# Substitutions in a nanobody against chemosensory protein B 38b

The target was chemosensory protein B 38b from the melanogaster group.

Target sequence: MIRGLVILVLALANTWATDYNALIDDEGIYVKCSEAPAGTLGPRDVFNIDNMVMHMEPEGIYVSGNMTVKLNFLPSDRISARFSVMHYERGSWQPTMFNLHSPNFCEVMFDEDQYWFKYWFRYIRNKEEIREKCLKVKDTVLVYDEFLMVLHLENVNTSNLQGRYKAVITLEAFDEHNVRRPSSLCVEIRGDLERVT

Starting nanobody, numbered sequentially along the chain: EVQLVESGGGLVQPGGSLTLSCAASGFTFSKANLAWYRQAPGKKRELVAFIDTDGITYYMDSVKGRFTISRDNAKNSVYLQMNSLRAEDTAVYYCAAFPQSTIQVSWGQGTLVTVSS

Predicted structure:
């Protein structure tokens, strides 16, 4: 049985750090945020993922397939992205300093220094088409050749990250007058970090 | 090389105030998230407050309304104004930076704050 698994957008190494394994909840990586404002969209509202394939192996998750954009925006619209990691502590989700805001995500989607690129966007076969269209053109297909998503975090330099976490990913579109479009995407990916002994 | 140097810790009576400062170097300060953590004896290090590159802040519940985090990008410095101090605020306070071009956290050496009851 193959379960949808989740990549956490995570860290590069330093020499004092500890390794962790990411153990992702069975609900997978295509989950709408549980605590989002009314009218918030989930991933299946924005993308057709019926042709995405995922399966779990001991070394990680093999991912391949096609992801199709379902919404249409103007070329002049700005896509703002926020990537937040939250820690479950004392019965509630607490913010962490691992919070990335990209107010014009289309310009940096393929920035090789960013971990959204390293763990997801680098594996798009048709990058030049997506660089031009971003996520703004309905029926655009993001084509993924098979790749391995490794669920192992090396050399994390924070003192003891063991625990329960969620990644929250928000996309918002703004028109050329900075007025927010009603379509907001929120994706929530829950899991655990376990120290490697 | 990244450096974070805290200052401003000391002994203070309950209800008093302190300002912690952290001078940073070795990275593009304006593109980093900055935070203050604290660690009391026998306890785990905990996030007190952070401020992102847009100036949006977070505070742990026990310090909301008493503590204020701020940044001065021209001086490469982050501050923690601590008012109405309580005995439970006694800890070593650490400055931390998260440069968004890498997800490695940089830590200062810490400054001790003691609130005598």
């Amino acid at each position: 049985m193959i379960r949808g698994l989740v990549i956490l957008v995570l860290a590069l190494a330093n020499t004092w750090a500890t390794d962790y394994n990411a153990l992702i909840d069975d609900e997978g990586i295509y989950v709408k945020c549980s605590e989002a404002p009314a009218g918030t969209l989930g991933p299946r509202d924005v993308f057709n993922i019926d042709n995405m394939v995922m399966h779990m192996e001991p070394e990680g998750i093999y991912v391949s397939g096609n992801m199709t954009v379902k919404l249409n925006f103007l070329p002049s619209d700005r896509i703002s992205a926020r990537f937040s990691v939250m820690h479950y502590e004392r019965g509630s989700w607490q913010p962490t300093m691992f919070n990335l805001h990209s107010p014009n995500f289309c310009e940096v989607m393929f920035d090789e220094d960013q971990y959204w690129f390293k763990y997801w966007f680098r594996y798009i076969r048709n990058k030049e088409e997506i660089r031009e269209k971003c996520l703004k053109v309905k029926d655009t297909v993001l084509v993924y050749d098979e790749f391995l998503m490794v669920l192992h975090l090396e050399n994390v330099n924070t003192s003891n990250l063991q625990g329960r976490y969620k990644a929250v990913i928000t996309l918002e579109a703004f028109d050329e007058h900075n007025v927010r479009r009603p379509s907001s995407l929120c994706v929530e990916i829950r899991g655990d970090l376990e120290r490697v002994t | 090389e990244v450096q974070l140097v805290e200052s401003g810790g000391g002994l203070v009576q309950p209800g008093g105030s302190l300002t912690l400062s952290c001078a940073a170097s070795g990275f593009t300060f304006s593109k980093a998230n900055l935070a203050w953590y604290r660690q009391a004896p026998g306890k785990k290090r905990e996030l007190v407050a952070f401020i992102d590159t847009d100036g949006i802040t977070y505070y742990m519940d026990s310090v909301k309304g008493r503590f204020t985090i701020s940044r001065d990008n021209a001086k490469n410095s982050v501050y923690l104004q601590m008012n109405s101090l309580r005995a439970e605020d006694t800890a070593v306070y650490y400055c931390a930076a998260f440069p968004q071009s890498t997800i490695q956290v940089s830590w200062g050496q810490g400054t001790l704050v003691t609130v005598s009851s």

All structures and binding outcomes here were computed, and none was measured.

## Mutant 1

Two binder substitutions came together: D to L at position 54 (CDR2) and I to G at position 103 (CDR3). D54 had a salt bridge to target R82 and a hydrogen bond to H101, while I103 rested against target A11 and Y115.

The predicted consequence for binding was a large loss against the starting design, which remained the incumbent. No reliable complex emerged, and neither substitution could be blamed alone.

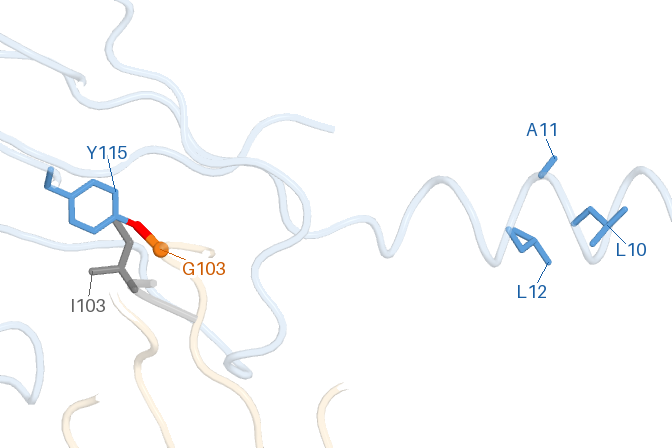
I to G at position 103, with the old side chain gray, the new residue orange, and target residues including A11 and Y115 blue. Here and below, any dashes link polar atoms that lie close in one sampled model; the description keeps to bonds found in a majority of the models.

## Mutant 2

T to R at position 102 replaced a CDR3 residue with no consistent target contact. It sharply weakened predicted binding. The nanobody could not be placed with confidence, so no contacts explained why arginine fared poorly in this background.

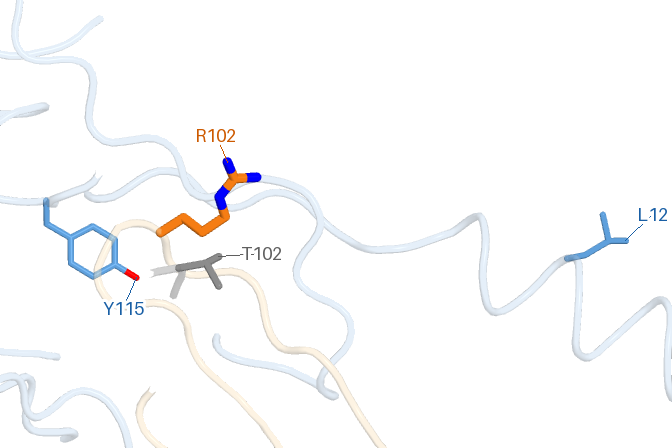
T to R at position 102, with target L12 and Y115.

## Mutant 3

D to S at position 54 removed the carboxylate that engaged target R82 and H101. The mutant underperformed the incumbent in modelled binding.

Serine only grazed H101, and the nanobody shifted, with CDR3 gaining backbone hydrogen bonds to target Y115 and K118. These apparently did not make up for the lost charge pair.

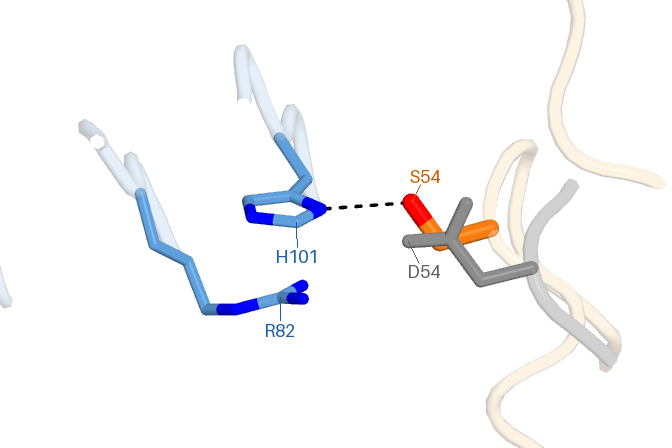
D to S at position 54, with target R82 and H101.

## Mutant 4

V to F at position 105 enlarged a CDR3 residue that touched target F98 and made a backbone hydrogen bond to target N157. Predicted binding was severely impaired. The ring may have been hard to accommodate in this version of the loop, but there was no dependable structure to check.

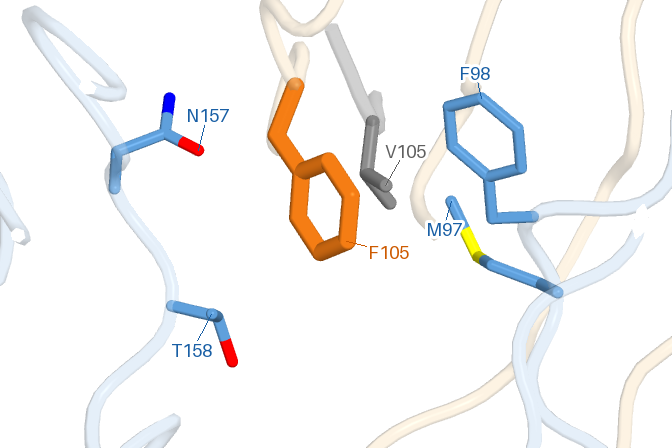
V to F at position 105, with target M97, F98, N157 and T158.

## Mutant 5

Q to M at position 100 changed a CDR3 residue that hydrogen-bonded to the backbone of target N99 and lay against target L100. Computed binding went down.

Methionine kept the L100 contact but lacked the amide's hydrogen bond, a likely cause of the decline. Binder F98 and V105 also lost packing, although binder residues 101 to 103 gained backbone hydrogen bonds.

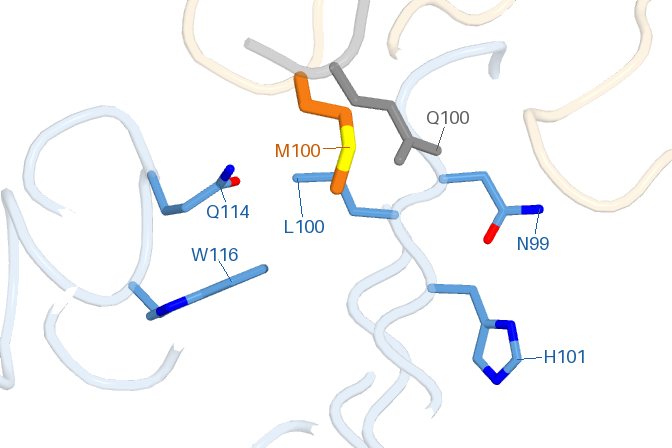
Q to M at position 100, with target N99, L100 and H101.

## Mutant 6

F to L at position 98 was paired with V to L at position 105, both in CDR3. The phenylalanine had touched target M97, F98 and L100, and the valine target F98 and N157. The predicted result was a gain in binding, and this mutant became the incumbent.

Binder L98 still met target M97 and F98, while L105 reached target M97 and T158 and kept its N157 bond. The backbone of binder residues 102 and 103 now bonded to target Y115. Two flexible aliphatic chains may have fitted better around M97, though their contributions were not separated.

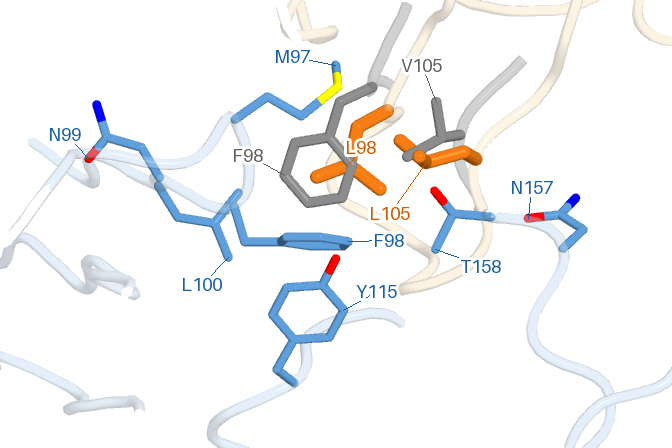
F to L at position 98 and V to L at position 105, with target M97, F98, N157 and T158.

## Mutant 7

Y to L at position 58 removed a CDR2 ring that lay on target P95. This greatly weakened predicted binding.

Leucine still touched P95, but binder F50 lost its packing against target P95 and T96, and binder D52 lost a hydrogen bond to target N99. Aromatic faces pack well on proline, and this one probably also steadied its neighbours.

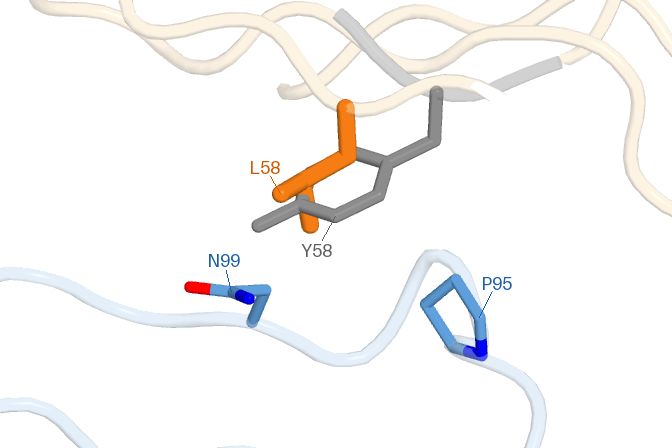
Y to L at position 58, with target P95 and N99.

## Mutant 8

S to G at position 101 trimmed a CDR3 residue whose backbone hydrogen-bonded to target K118. The mutant outperformed the incumbent in predicted binding and replaced it.

Glycine kept that bond, which needs no side chain. Binder D52 lost its bond to target N99, and I103 let go of target Y115, so the contacts did not explain the gain. Glycine's backbone freedom may have eased the loop.

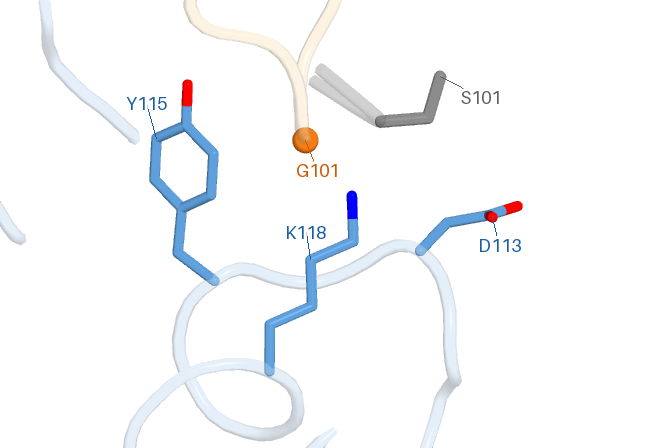
S to G at position 101, with target D113, Y115 and K118.

## Mutant 9

T to R at position 102 recurred, now in a binder carrying L98, G101 and L105, where the threonine's backbone bonded to target Y115. Modelled binding was improved, and the substitution was carried forward.

Arginine kept the backbone bond, and the new contacts arose elsewhere: target D113 formed a salt bridge with binder K31 and both packed and hydrogen-bonded with binder Q100. The benefit therefore seemed indirect. Given the large loss in mutant 2, it probably depended on the intervening CDR3 changes.

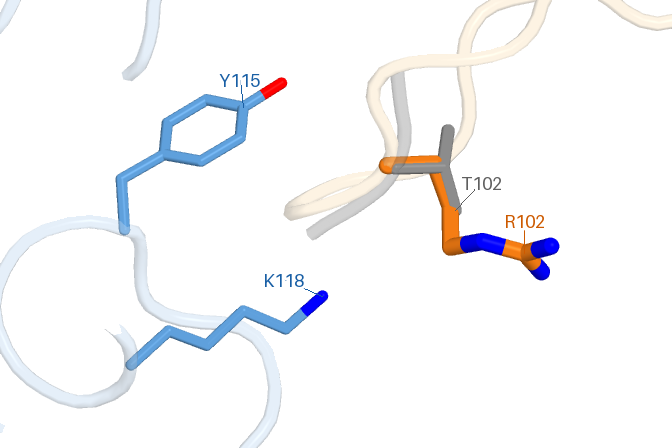
T to R at position 102, with target Y115 and K118.

## Mutant 10

Q to H at position 100 replaced the glutamine that now touched target L100 and hydrogen-bonded to D113. Expected binding went down steeply.

Histidine stayed against D113 but bonded to target Q114 instead. Binder K31 lost its salt bridge and N33 a hydrogen bond to target N99. Despite new contacts with target Y115 and Y119, the stiffer ring seemed unable to sustain glutamine's polar network.

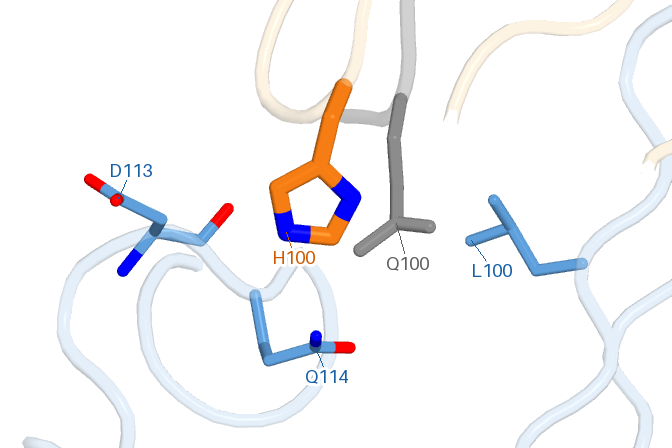
Q to H at position 100, with target L100, D113 and Q114.

## Mutant 11

G to F at position 101 put a ring where glycine had a backbone bond to target K118. The computed effect on binding was a large loss.

Phenylalanine lay against target D113, Q114 and Y115, but the K118 bond disappeared, as did binder Q100's hold on D113 and a bond from binder N33 to target N99. Its bulk probably displaced polar contacts worth more than the added packing.

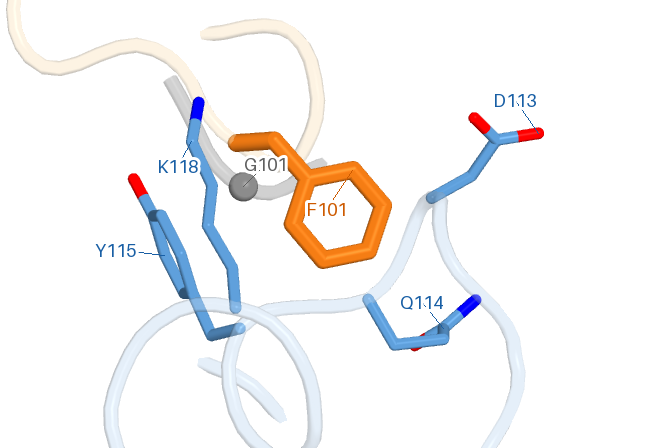
G to F at position 101, with target D113, Q114, Y115 and K118.

## Mutant 12

L to Y at position 105 exchanged a leucine resting on target M97. Predicted binding was left about the same, and the incumbent stayed.

Tyrosine touched target M97, F98 and T158, with a backbone bond to N157. Target D113 traded binder K31 and Q100 for R102, which also came near the like-charged target K118, while Q100 bonded to the target N99 backbone. Gains and losses plausibly cancelled. Unlike in mutant 4, a ring was tolerated, though both ring and background differed.

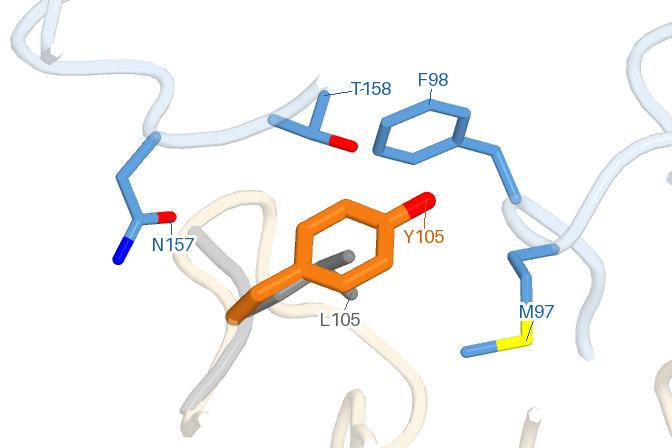
L to Y at position 105, with target M97, F98, N157 and T158.

## Mutant 13

D to Y at position 52 replaced a CDR2 residue salt-bridged to target R82. In predicted binding the mutant surpassed the incumbent, and it took over.

Tyrosine hydrogen-bonded to the backbone of target T96 and lay against M97 and N99. This apparently outweighed the lost bridge and contacts shed by binder N33 and D54, perhaps because D54 still paired with R82.

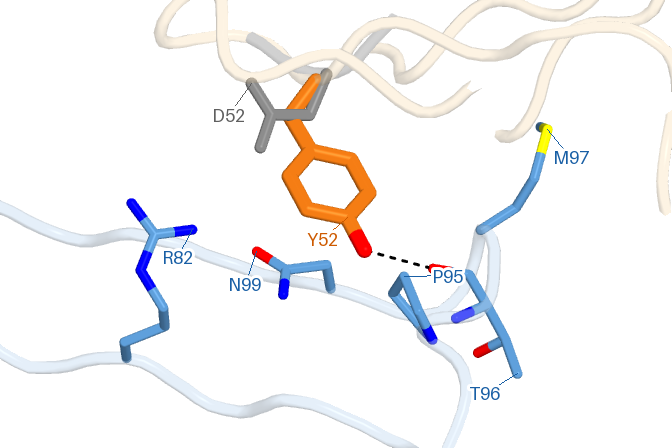
D to Y at position 52, with target R82, T96, M97 and N99.

## Mutant 14

L to M at position 34 (CDR1) accompanied Q to N at position 104 (CDR3). The leucine had only brushed target M97, and the glutamine had bonded to the backbone of target E154. Modelled binding was essentially preserved, and neither substitution was kept.

Methionine remained marginal. Asparagine bonded to the backbone of target N155 and N157 and touched V156, seemingly exchanging one backbone attachment for a comparable one.

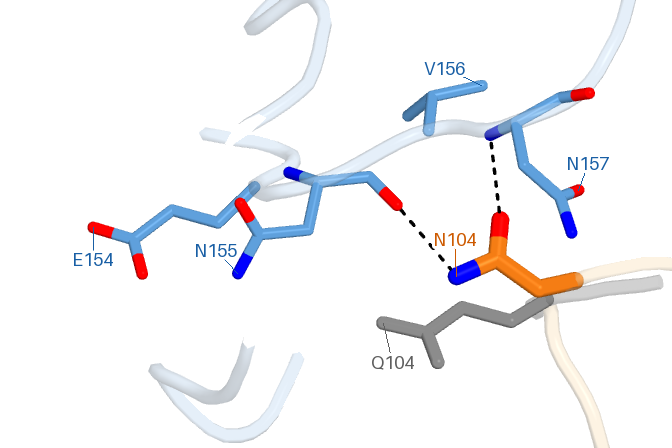
Q to N at position 104, with target E154, N155, V156 and N157.

## Mutant 15

F to R at position 50 and Y to S at position 58 replaced two CDR2 aromatics. Both had touched target P95, and F50 also covered T96 and M97. Predicted binding went down.

Arginine retained that packing and added a bond to the P95 backbone, but serine scarcely reached P95. Binder D54, L105 and W107 each lost contact with a target partner. Losing Y58 was a plausible cause, given mutant 7, but its share was not isolated.

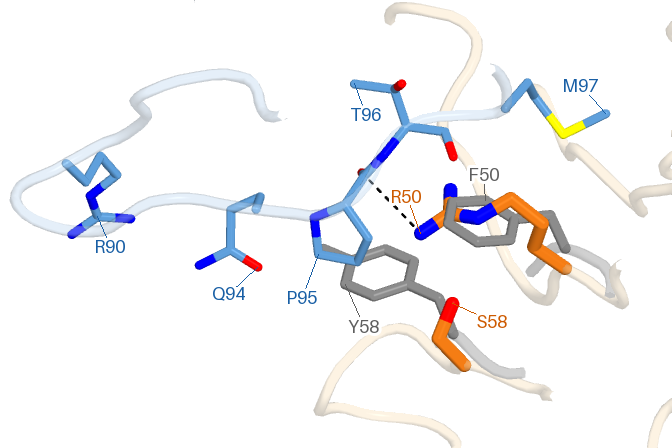
F to R at position 50 and Y to S at position 58, with target P95, T96 and M97.

## The final design

Mutant 13 was the best overall, with predicted binding far better than the start and a confidently modelled interface. It carried D to Y at position 52, F to L at 98, S to G at 101, T to R at 102 and V to L at 105.

Final sequence: EVQLVESGGGLVQPGGSLTLSCAASGFTFSKANLAWYRQAPGKKRELVAFIYTDGITYYMDSVKGRFTISRDNAKNSVYLQMNSLRAEDTAVYYCAALPQGRIQLSWGQGTLVTVSS

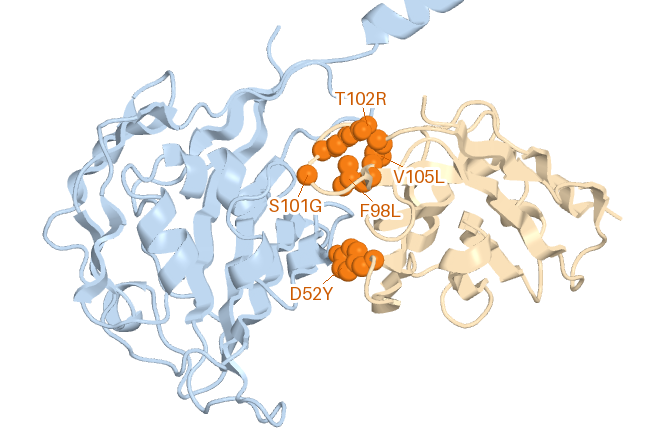
The final complex, with the target pale blue, the binder pale orange and side chains that differ from the start as orange spheres.

## What the predictions favored

The predictions favored hydrophobic cover over the target stretch from P95 to F98. Binder A35, Y37, F50, Y52, L98 and L105 surrounded target M97, while Y58 lay on P95. Aromatics suited binder positions 50, 52 and 58, and a leucine pair suited 98 and 105, with tyrosine later tolerated at 105.

Around that core they favored specific polar partners: aspartate at binder 54 for target R82 and H101, and glutamine at 100, alongside K31, for target D113. Binder residues 101 and 102 held target K118 and Y115 through their backbone. Glycine did best at 101, and arginine helped at 102 only after CDR3 had changed.

They disfavored removing the charge at binder 54 or the ring at 58, replacing the amide at 100, and adding bulk at 101, even when the replacement brought new contacts.